Substitutions in a minibinder against a mycobacterial carboxymuconolactone decarboxylase-like domain-containing protein

Target sequence: MTSTPRTGTSLADAAPDVGAAQMRFQQVAYPGSVDIVTRELLRILSGQLSRCTICRNLRLNAAIDRGFDEAAVKYLEDPASSDLPAQQQVVLRLTKAFLTDPEAFGVADWAELRSYYSQDQVAELILDLVRFRPGSKLVVAAGLEPEDDELVYQ

Starting binder, an 88-residue minibinder: SSEFIEVIKKAKKSHPDKIREIFRIFLIILGFDIDDEEFEEELEKSGLSEGVKEYVRAVFEYIKKFSKINSDDVEWYQSELKRLIKSR

A model of the two together, with the target as the first chain:
């Protein structure tokens, strides 16, 4: 997660070593072996649950180009009420458990996740969850609240 | 200290053989008391693809550098980020 999706001074200016490391993981995070639409759903839900307004309002153009549909966003916290594919639904359950209640993702959920994704792909999904957490904590702790709730595309 | 550790502990207990490699990745990322040589050895043992290994390396570098910010530095970075955003 970038610390400042708006224009102006970035994390690279305020903490150069951390900013450089963030730029590097962004460069290697994509493309991956999990489809970018599923990864975008995971990323947006992670931002919603972390209460990071900047994080939840970011949209990757690469995901939109591959079929990400904004209509899916209203179902992210309750994917069972949606028509989202089962493999996306299990990823959203993983994301929610990771950030709220790890015990909610039980034996059957792990078996289902692995029925769709290889070890390599599951590692990719978990790395997505891991890399967003420090940036989200910094944004929330700093009280960074944009004046509007507009989407930012990059 | 991380909620990630709790997720991995539950997954390892429930699916020890299926989750072992994911658990090793999280131990590498969250266990900041292993040196760079040990990290590379564990990463090479993981059996992950070269692309995912490069992603692990990049995330580990980010977390390692981020975790070196002490509480005073964190407060300073929070103050600087707030100032920079509001000056726009």
């Amino acid at each position: 997660m970038t610390s400042t999706p708006r224009t102006g001074t970035s994390l690279a200016d305020a903490a150069p070593d951390v900013g450089a490391a963030q730029m590097r993981f962004q460069q290697v995070a994509y493309p991956g072996s999990v489809d970018i639409v599923t990864r975008e759903l995971l990323r947006i839900l992670s931002g919603q649950l972390s209460r990071c307004t900047i994080c939840r309002n970011l949209r990757l153009n690469a995901a939109i180009d591959r079929g990400f549909d904004e209509a899916a966003v209203k179902y992210l916290e309750d994917p069972a009420s949606s028509d989202l594919p089962a493999q996306q639904q299990v990823v959203l359950r993983l994301t929610k458990a990771f950030l709220t209640d790890p015990e909610a993702f039980g034996v059957a959920d792990w078996a289902e996740l692995r029925s769709y994704y290889s070890q390599d792909q599951v590692a990719e999904l978990i790395l997505d969850l891991v890399r967003f957490r420090p940036g989200s904590k910094l944004v929330v702790a700093a009280g960074l609240e944009p004046e509007d709730d507009e989407l930012v595309y990059q | 200290s991380s909620e990630f550790i709790e997720v991995i502990k539950k997954a390892k207990k429930s699916h020890p053989d299926k989750i072992r490699e994911i658990f090793r990745i999280f131990l590498i990322i969250l266990g900041f008391d292993i040196d760079d040589e040990e990290f590379e050895e564990e990463l090479e043992k993981s059996g992950l693809s070269e692309g995912v290994k490069e992603y692990v390396r990049a995330v580990f570098e980010y977390i390692k550098k981020f975790s070196k910010i002490n509480s005073d530095d964190v407060e300073w970075y929070q103050s600087e980020l707030k100032r920079l955003i509001k000056s726009r």

Every structure and every effect described here is computed, and none has been confirmed by experiment.

Variant F4V/I63V/Y77L gives a loss in predicted affinity against the starting binder, which remains the working design. Before the change, binder Phe4 in helix 1 rests on target Phe98 and Val130, Ile63 in helix 4 grazes target Val130 and Pro134, and Tyr77 in helix 5 lies against target Ala14. All three replacements are smaller, so thinner hydrophobic packing is a possible cause. The variant has no reliable modelled pose, however, and the loss cannot be traced to one position.

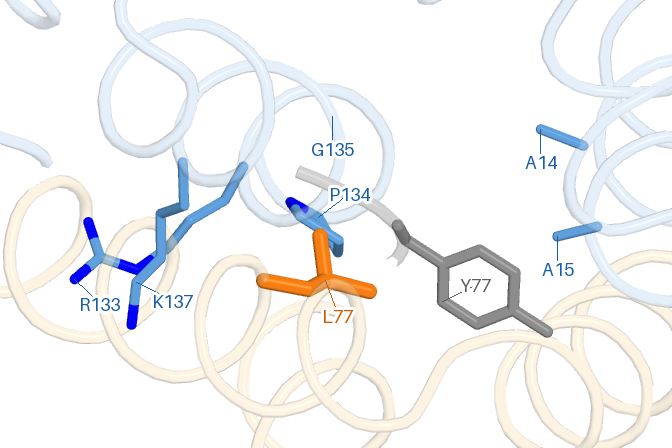
Y77L near target Ala14, Arg133 and Pro134, with the variant laid onto the earlier design's pose, the old side chain in gray, the new one in orange and target residues in blue. The close-ups each come from a single predicted structure, whose polar contacts are dashed; the description keeps to bonds found in a majority of the models.

As far as binding the target goes, L48S/F66W/K82L is predicted to be detrimental. Binder Phe66, in helix 4, sits among target Val18, Pro134 and Leu138, a nonpolar patch that the larger tryptophan may overfill. Binder Leu48, in a loop, only brushes target Gln119, Asp120 and Ala123, and Lys82 in helix 5 has no lasting contact. The variant cannot be placed with confidence, so crowding remains a guess.

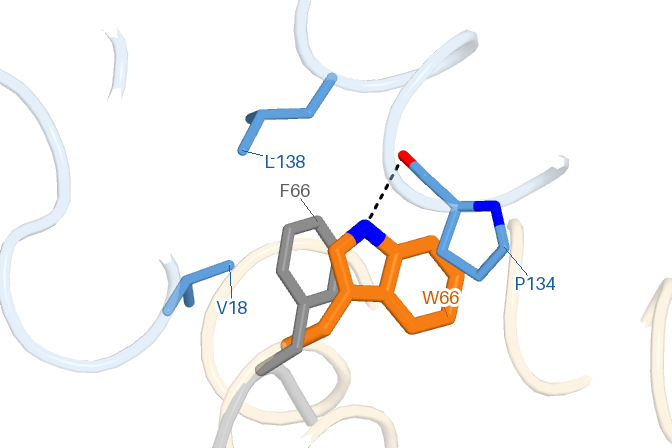
F66W with target Val18, Pro134 and Leu138.

Within the binder, the F26M/S49I/V59L change greatly decreases predicted affinity for the target. In the working design, Phe26 in helix 2 lies on target Ile126 and Val130, and Val59 in helix 4 meets target Leu127 and Arg131. The binder's loop residue Ser49 hydrogen bonds to target Asp120 through both backbone and side chain. Isoleucine has no hydroxyl to offer that carboxylate, and the other two substitutions reshape hydrophobic contacts. No dependable pose emerges to show which matters most.

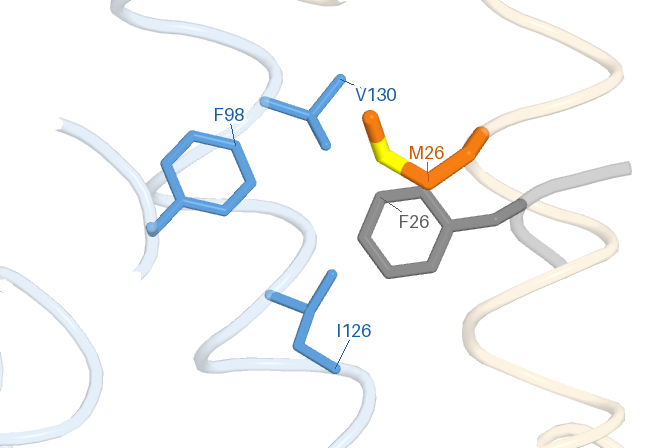
F26M near target Phe98, Ile126 and Val130, with the variant laid onto the earlier design's pose.

F26N/V52H seems to diminish predicted affinity. Asparagine puts a small polar amide where binder Phe26 covers target Ile126 and Val130. Histidine puts a bulkier, polar ring where binder Val52, in helix 4, leans on target Asp120. Burying polar groups without partners is costly, which could account for the result, but the variant's pose is too uncertain to check this.

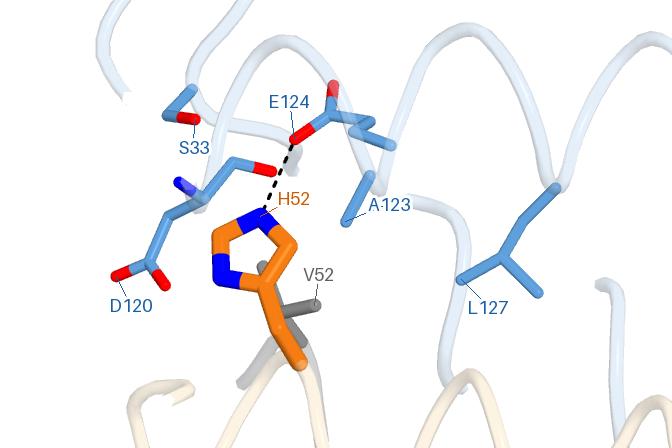
V52H with target Asp120, Ala123, Glu124 and Leu127.

For L48S/K65R/L84H, predicted binding to the target moves downward. Binder Lys65, in helix 4, lies against target Asp17 and Val18, and arginine keeps its charge. Binder Leu48 is marginal to the interface, and Leu84 in helix 5 makes no regular contact. Again there is no trustworthy pose, and the old contacts do not explain the loss. Both L48S variants fall short, though always alongside other substitutions.

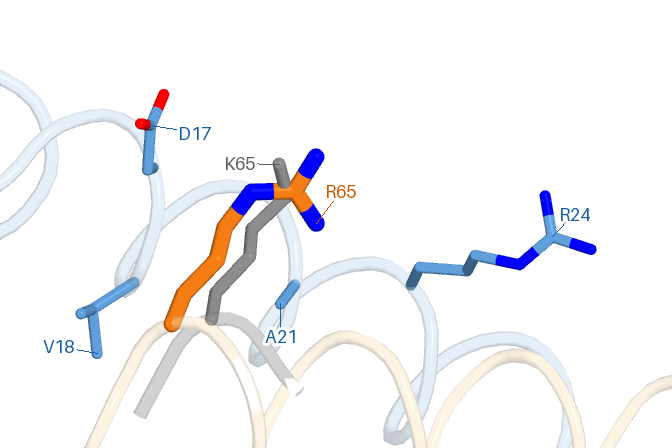
K65R with target Asp17, Val18, Ala21 and Arg24.

The predicted binding call for I22V/Q78I against the target is essentially no change. Shortening binder Ile22 in helix 2 moves its contacts from target Val122 and Ile126 to Gln119 and Ala123. In helix 5, binder Gln78 hardly reaches target Ala141, whereas the nonpolar Ile78 settles on Leu138 and Ala142. Binder Phe23, Trp76 and Leu81 pick up target Ile126, Ala14 and Leu144, respectively, while binder Tyr62 loses its hydrogen bond to the backbone of target Gly135. These exchanges may cancel out. The starting binder stays as the working design.

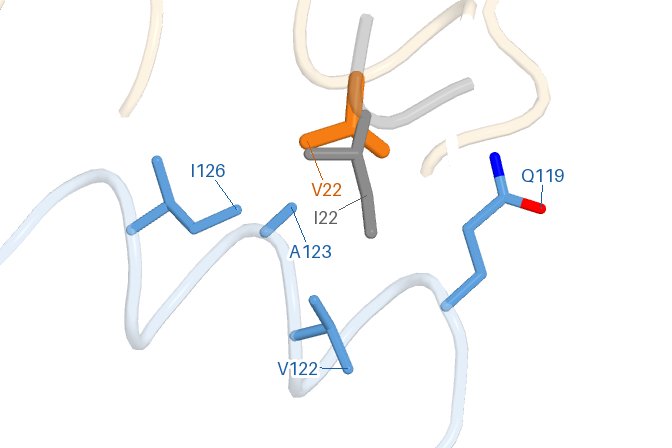
I22V with target Gln119, Val122, Ala123 and Ile126.

Variant D17N/Y62F gives a gain in predicted affinity and becomes the working design. Binder position 17, in helix 2, has no persistent contact as either residue. In helix 4, Phe62 keeps the tyrosine's contacts with target Val18, Ala21, Gln22, Phe25 and Pro134, gives up the hydrogen bond to Gly135 and adds Leu138. This largely nonpolar site appears to need the ring more than the hydroxyl. The pose also shifts, bringing binder Tyr77 onto target Phe98, binder Leu84 onto target Pro102, and binder Arg83 into a salt bridge with target Asp101. Closer engagement of helix 5 may contribute, and neither substitution can be credited alone.

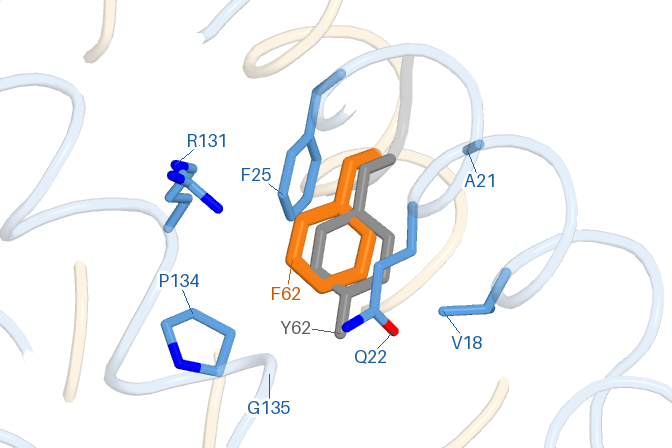
Y62F with target Val18, Ala21, Gln22, Phe25, Pro134 and Gly135.

For binding the target, I19T/V52I is expected to be detrimental. Binder Ile52 retains the valine's contact with target Asp120 and extends to Glu124. Binder position 19, in helix 2, has no stable contact in this design or in the variant. The pose moves: binder Val7 gains target Pro102, but Trp76 leaves target Arg133, and Tyr77 loses both its packing on target Val130 and its hydrogen bond to that backbone. The loss may come from this rearrangement, since local contacts at the substituted positions do not explain it.

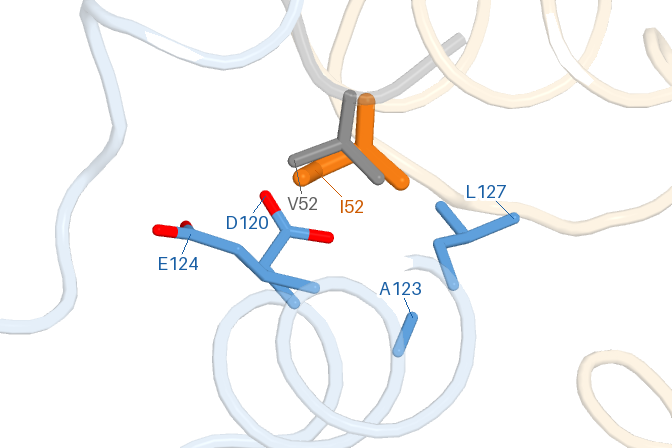
V52I with target Asp120, Ala123, Glu124 and Leu127.

The P16L/D73E change decreases the binder's predicted affinity for the target. Binder Asp73, in helix 5, forms a salt bridge with target Lys137. The longer Glu73 still lies against Lys137 but pairs its charge with Arg133, so one salt bridge replaces another. Binder position 16, in the loop before helix 2, holds no steady contact either way. The contacts offer no clear cause, although removing a proline could loosen that loop.

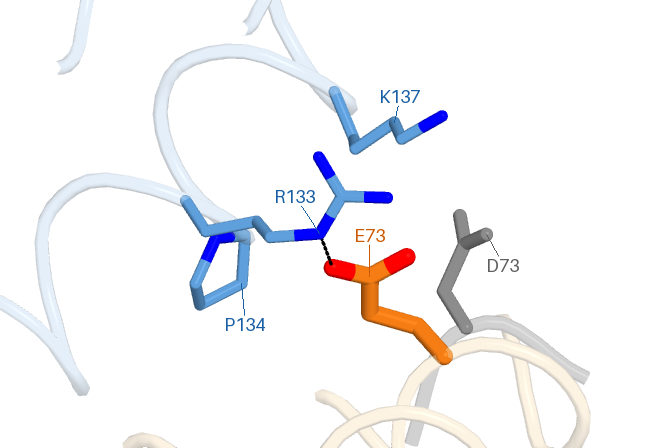
D73E with target Arg133, Pro134 and Lys137.

A58N/F66R/I69V seems to diminish predicted affinity sharply. All three positions are in binder helix 4, where Ala58 meets target Phe25, Phe66 covers Val18, Pro134 and Leu138, and Ile69 touches Ala15 and Val18. The variant brings an amide and a positive charge to this hydrophobic face and trims the isoleucine. It has no credible pose, but a mismatch with the nonpolar target surface is a reasonable inference.

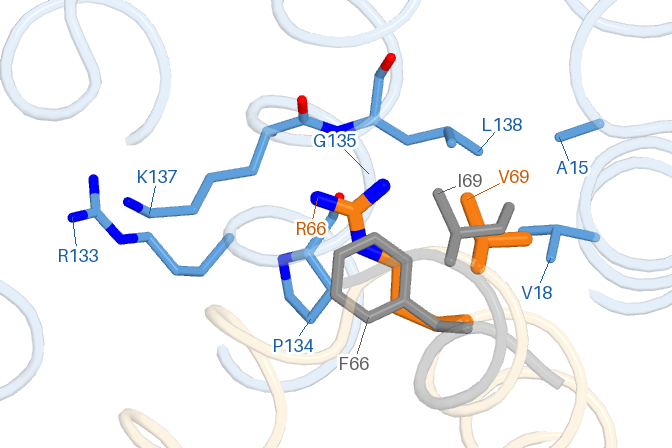
F66R and I69V near target Ala15, Val18, Pro134 and Leu138, with the variant laid onto the earlier design's pose.

With V52I/D73E/E80N, predicted binding to the target moves strongly upward, and all three substitutions enter the working design. As before, binder Ile52 spans target Asp120 and Glu124, and binder Glu73 pairs with target Arg133. In helix 5, binder Glu80 only rests on target Pro102, whereas Asn80 also lies against Phe98 and hydrogen bonds to its backbone. A neutral amide can donate to a backbone carbonyl, which a carboxylate cannot, and it may sit more easily near the acidic target Asp101 and Glu103. Binder Ile29, Leu48 and Lys65 gain target Leu127, Asp120 and Ala21, respectively, while binder Tyr77 loses its hydrogen bond to target Val130 and binder Arg83 its salt bridge to target Asp101. V52I and D73E each appeared in a losing variant, which makes E80N an attractive explanation, but their partners differed and no variant isolates it.

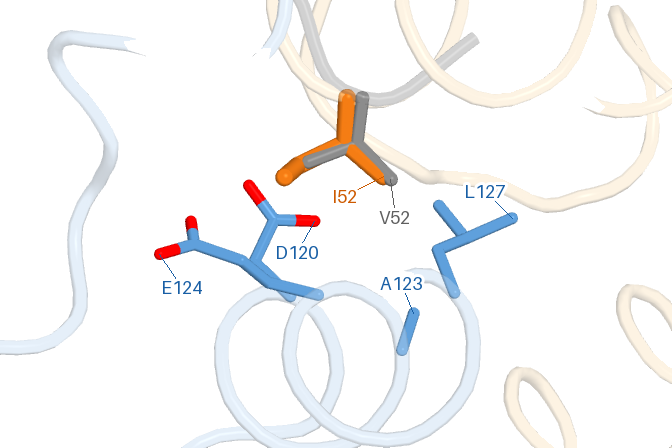
V52I with target Asp120, Ala123, Glu124 and Leu127.

The predicted binding call for K12L/F26M/Y77V is a large gain, and this variant becomes the working design. Binder Phe26 contacts target Ile126, while the flexible Met26 reaches Leu127 and Val130. Binder Tyr77 spreads over target Phe98, Leu99, Val130, Arg133 and Pro134 and hydrogen bonds to the Arg133 backbone; Val77 keeps only Val130 and Pro134. Binder position 12, in helix 1, stays off the interface. Elsewhere, binder Pro16 comes onto target Gln119, and the backbones of binder Asn17 and Lys18 hydrogen bond to it. Binder Ile22, Ile29 and Leu48 release target Val122, Leu127 and Asp120, respectively. Replacing two bulky rings may let the start of helix 2 seat against Gln119. F26M also appeared in a large loss, so its value probably depends on the residues around it.

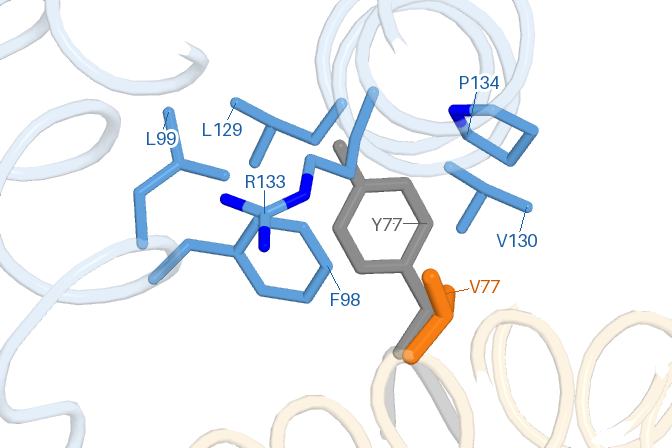
Y77V with target Phe98, Leu99, Val130, Arg133 and Pro134.

Variant K9R/I19T/N70M gives a large loss in predicted affinity. Binder Ile19 now nestles against target Arg114, Gln119 and Val122, and the smaller, polar Thr19 only skims Arg114. Binder position 9, in helix 1, remains out of contact. The binder's loop residue Asn70 has no steady partner, while Met70 reaches target Lys137, Leu138 and Ala141. Binder Glu21, Ile22 and Met26 also gain contacts, but His15 leaves target Trp110, and Pro16 and Asn17 let go of target Gln119. The added packing apparently cannot make up for disturbing the start of helix 2.

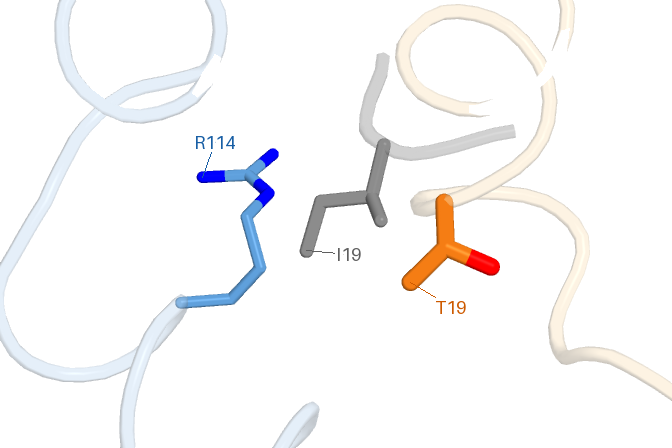
I19T near target Arg114, with the old binder laid onto the new pose.

As far as predicted binding goes, I19T/G47E is strongly detrimental. Binder Thr19 keeps none of the isoleucine's contacts. In the loop before helix 4, binder Gly47 has no regular partner, and Glu47 just brushes the like-charged target Asp120. Binder Glu21, Ile22 and Ile25 gain target Gln119, Val122 and Ala123, respectively. Binder His15 again loses target Trp110, while the Pro16 contact and the Lys18 backbone hydrogen bond to target Gln119 disappear. The same region gives way with a different partner substitution, which casts suspicion on I19T.

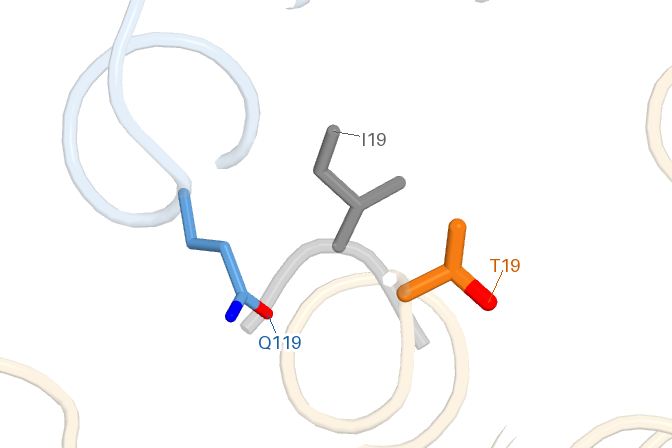
I19T near target Gln119, with the old binder laid onto the new pose.

Within the binder, I19T/A58L greatly decreases expected affinity for the target. Binder Leu58 keeps the alanine's contacts with target Arg24 and Phe25 and adds Val28, but Thr19 makes only glancing contact with target Trp110 and Arg114. Binder Ser49 and Ile52 engage target Asp120 as binder Lys18 loses its salt bridge to it, and binder Pro16 and Asn17 lose target Gln119. Every variant carrying I19T has fared worse, including one in which Ile19 had no steady contact to lose. The isoleucine may therefore help position helix 2 as well as pack against the target, though the substitution is never tested alone.

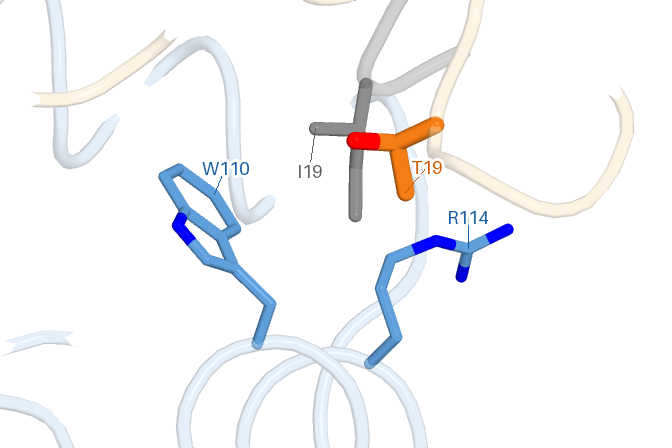
I19T near target Trp110 and Arg114, with the old binder laid onto the new pose.

H15K/P16L seems to diminish predicted affinity greatly. The two binder loop residues trade partners. His15 lies on target Trp110, whereas Lys15 moves to the positively charged Arg114; Pro16 lies on target Arg114 and Gln119, whereas Leu16 turns to Trp110. Binder Ser49 and Ile52 gain target Asp120, but the backbone hydrogen bonds from binder Asn17 and Lys18 to target Gln119 are gone. Proline restricts the backbone and may hold the first turn of helix 2 in place for those bonds.

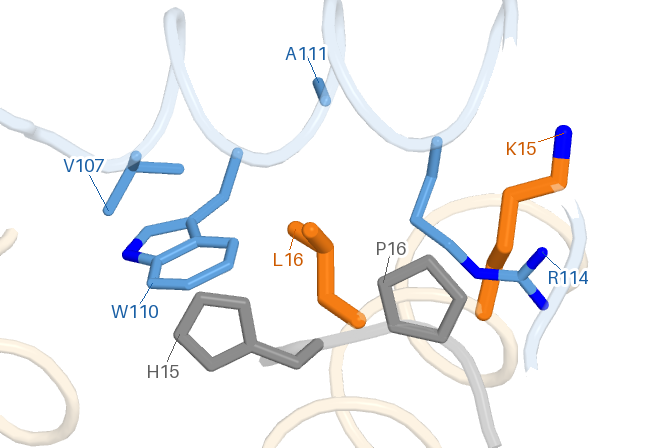
P16L and H15K near target Val107, Trp110, Ala111 and Arg114, with the old binder laid onto the new pose.

For P16L/K65E, predicted binding to the target moves steeply downward. Binder Leu16 gives up target Arg114 and Gln119 and scarcely reaches Val107. Binder Glu65 still lies on target Asp17 and Val18, but now sets a negative charge beside the aspartate. Binder Met26, Ser46 and Ser49 find new contacts, while His15 loses target Trp110, and Asn17 and Lys18 again lose their hydrogen bonds to target Gln119. Charge repulsion and a looser loop may both contribute. A structural role for the proline would fit all the P16L variants, including the one made before it touched the target.

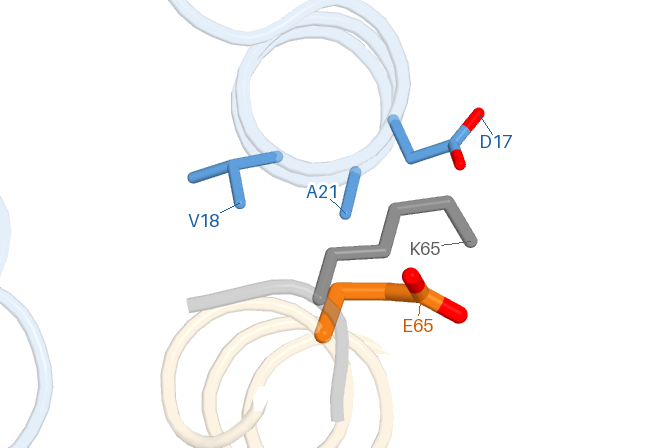
K65E with target Asp17, Val18 and Ala21.

The best design overall carries K12L/D17N/F26M/V52I/Y62F/D73E/Y77V/E80N. Its predicted binding is far better than that of the starting binder, and its interface is modelled with confidence.

Final sequence: SSEFIEVIKKALKSHPNKIREIFRIMLIILGFDIDDEEFEEELEKSGLSEGIKEYVRAVFEFIKKFSKINSDEVEWVQSNLKRLIKSR

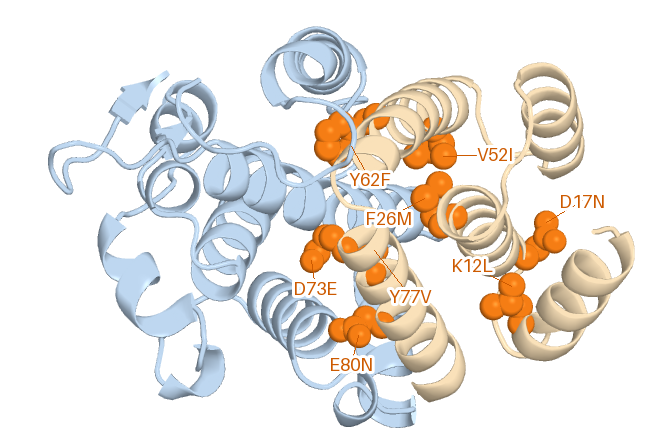
The whole final complex, with the target in pale blue, the binder in pale orange and the side chains that differ from the start as orange spheres.

The predictions favor a binder that covers this target's hydrophobic surface with helices 2, 4 and 5. On helix 4, aromatic Phe62 and Phe66 suit the patch formed by target Val18, Phe25, Pro134 and Leu138. Binder Ile52, Val56 and Val59 gather around target Leu127, and binder Tyr55 adds hydrogen bonds to target Asp128 and Arg131. On helix 2, nonpolar Ile22, Phe23 and Met26 cover target Ile126, Leu127 and Val130. On helix 5, a compact Val77 fits against target Val130 and Pro134, a neutral Asn80 bonds to the backbone of target Phe98, and Glu73 and Arg83 meet opposite charges at target Arg133 and Asp101/Glu103.

The predictions also favor keeping binder His15 on target Trp110, a rigid Pro16 and a hydrophobic Ile19, which accompany the backbone hydrogen bonds from binder residues 17 and 18 to target Gln119. They lean against threonine at binder position 19, leucine at 16, asparagine at 26, tryptophan or arginine at 66, and a negative charge at 65 beside target Asp17. Because substitutions always came in groups, these preferences are inferences, and extra contacts alone do not reliably bring a predicted gain.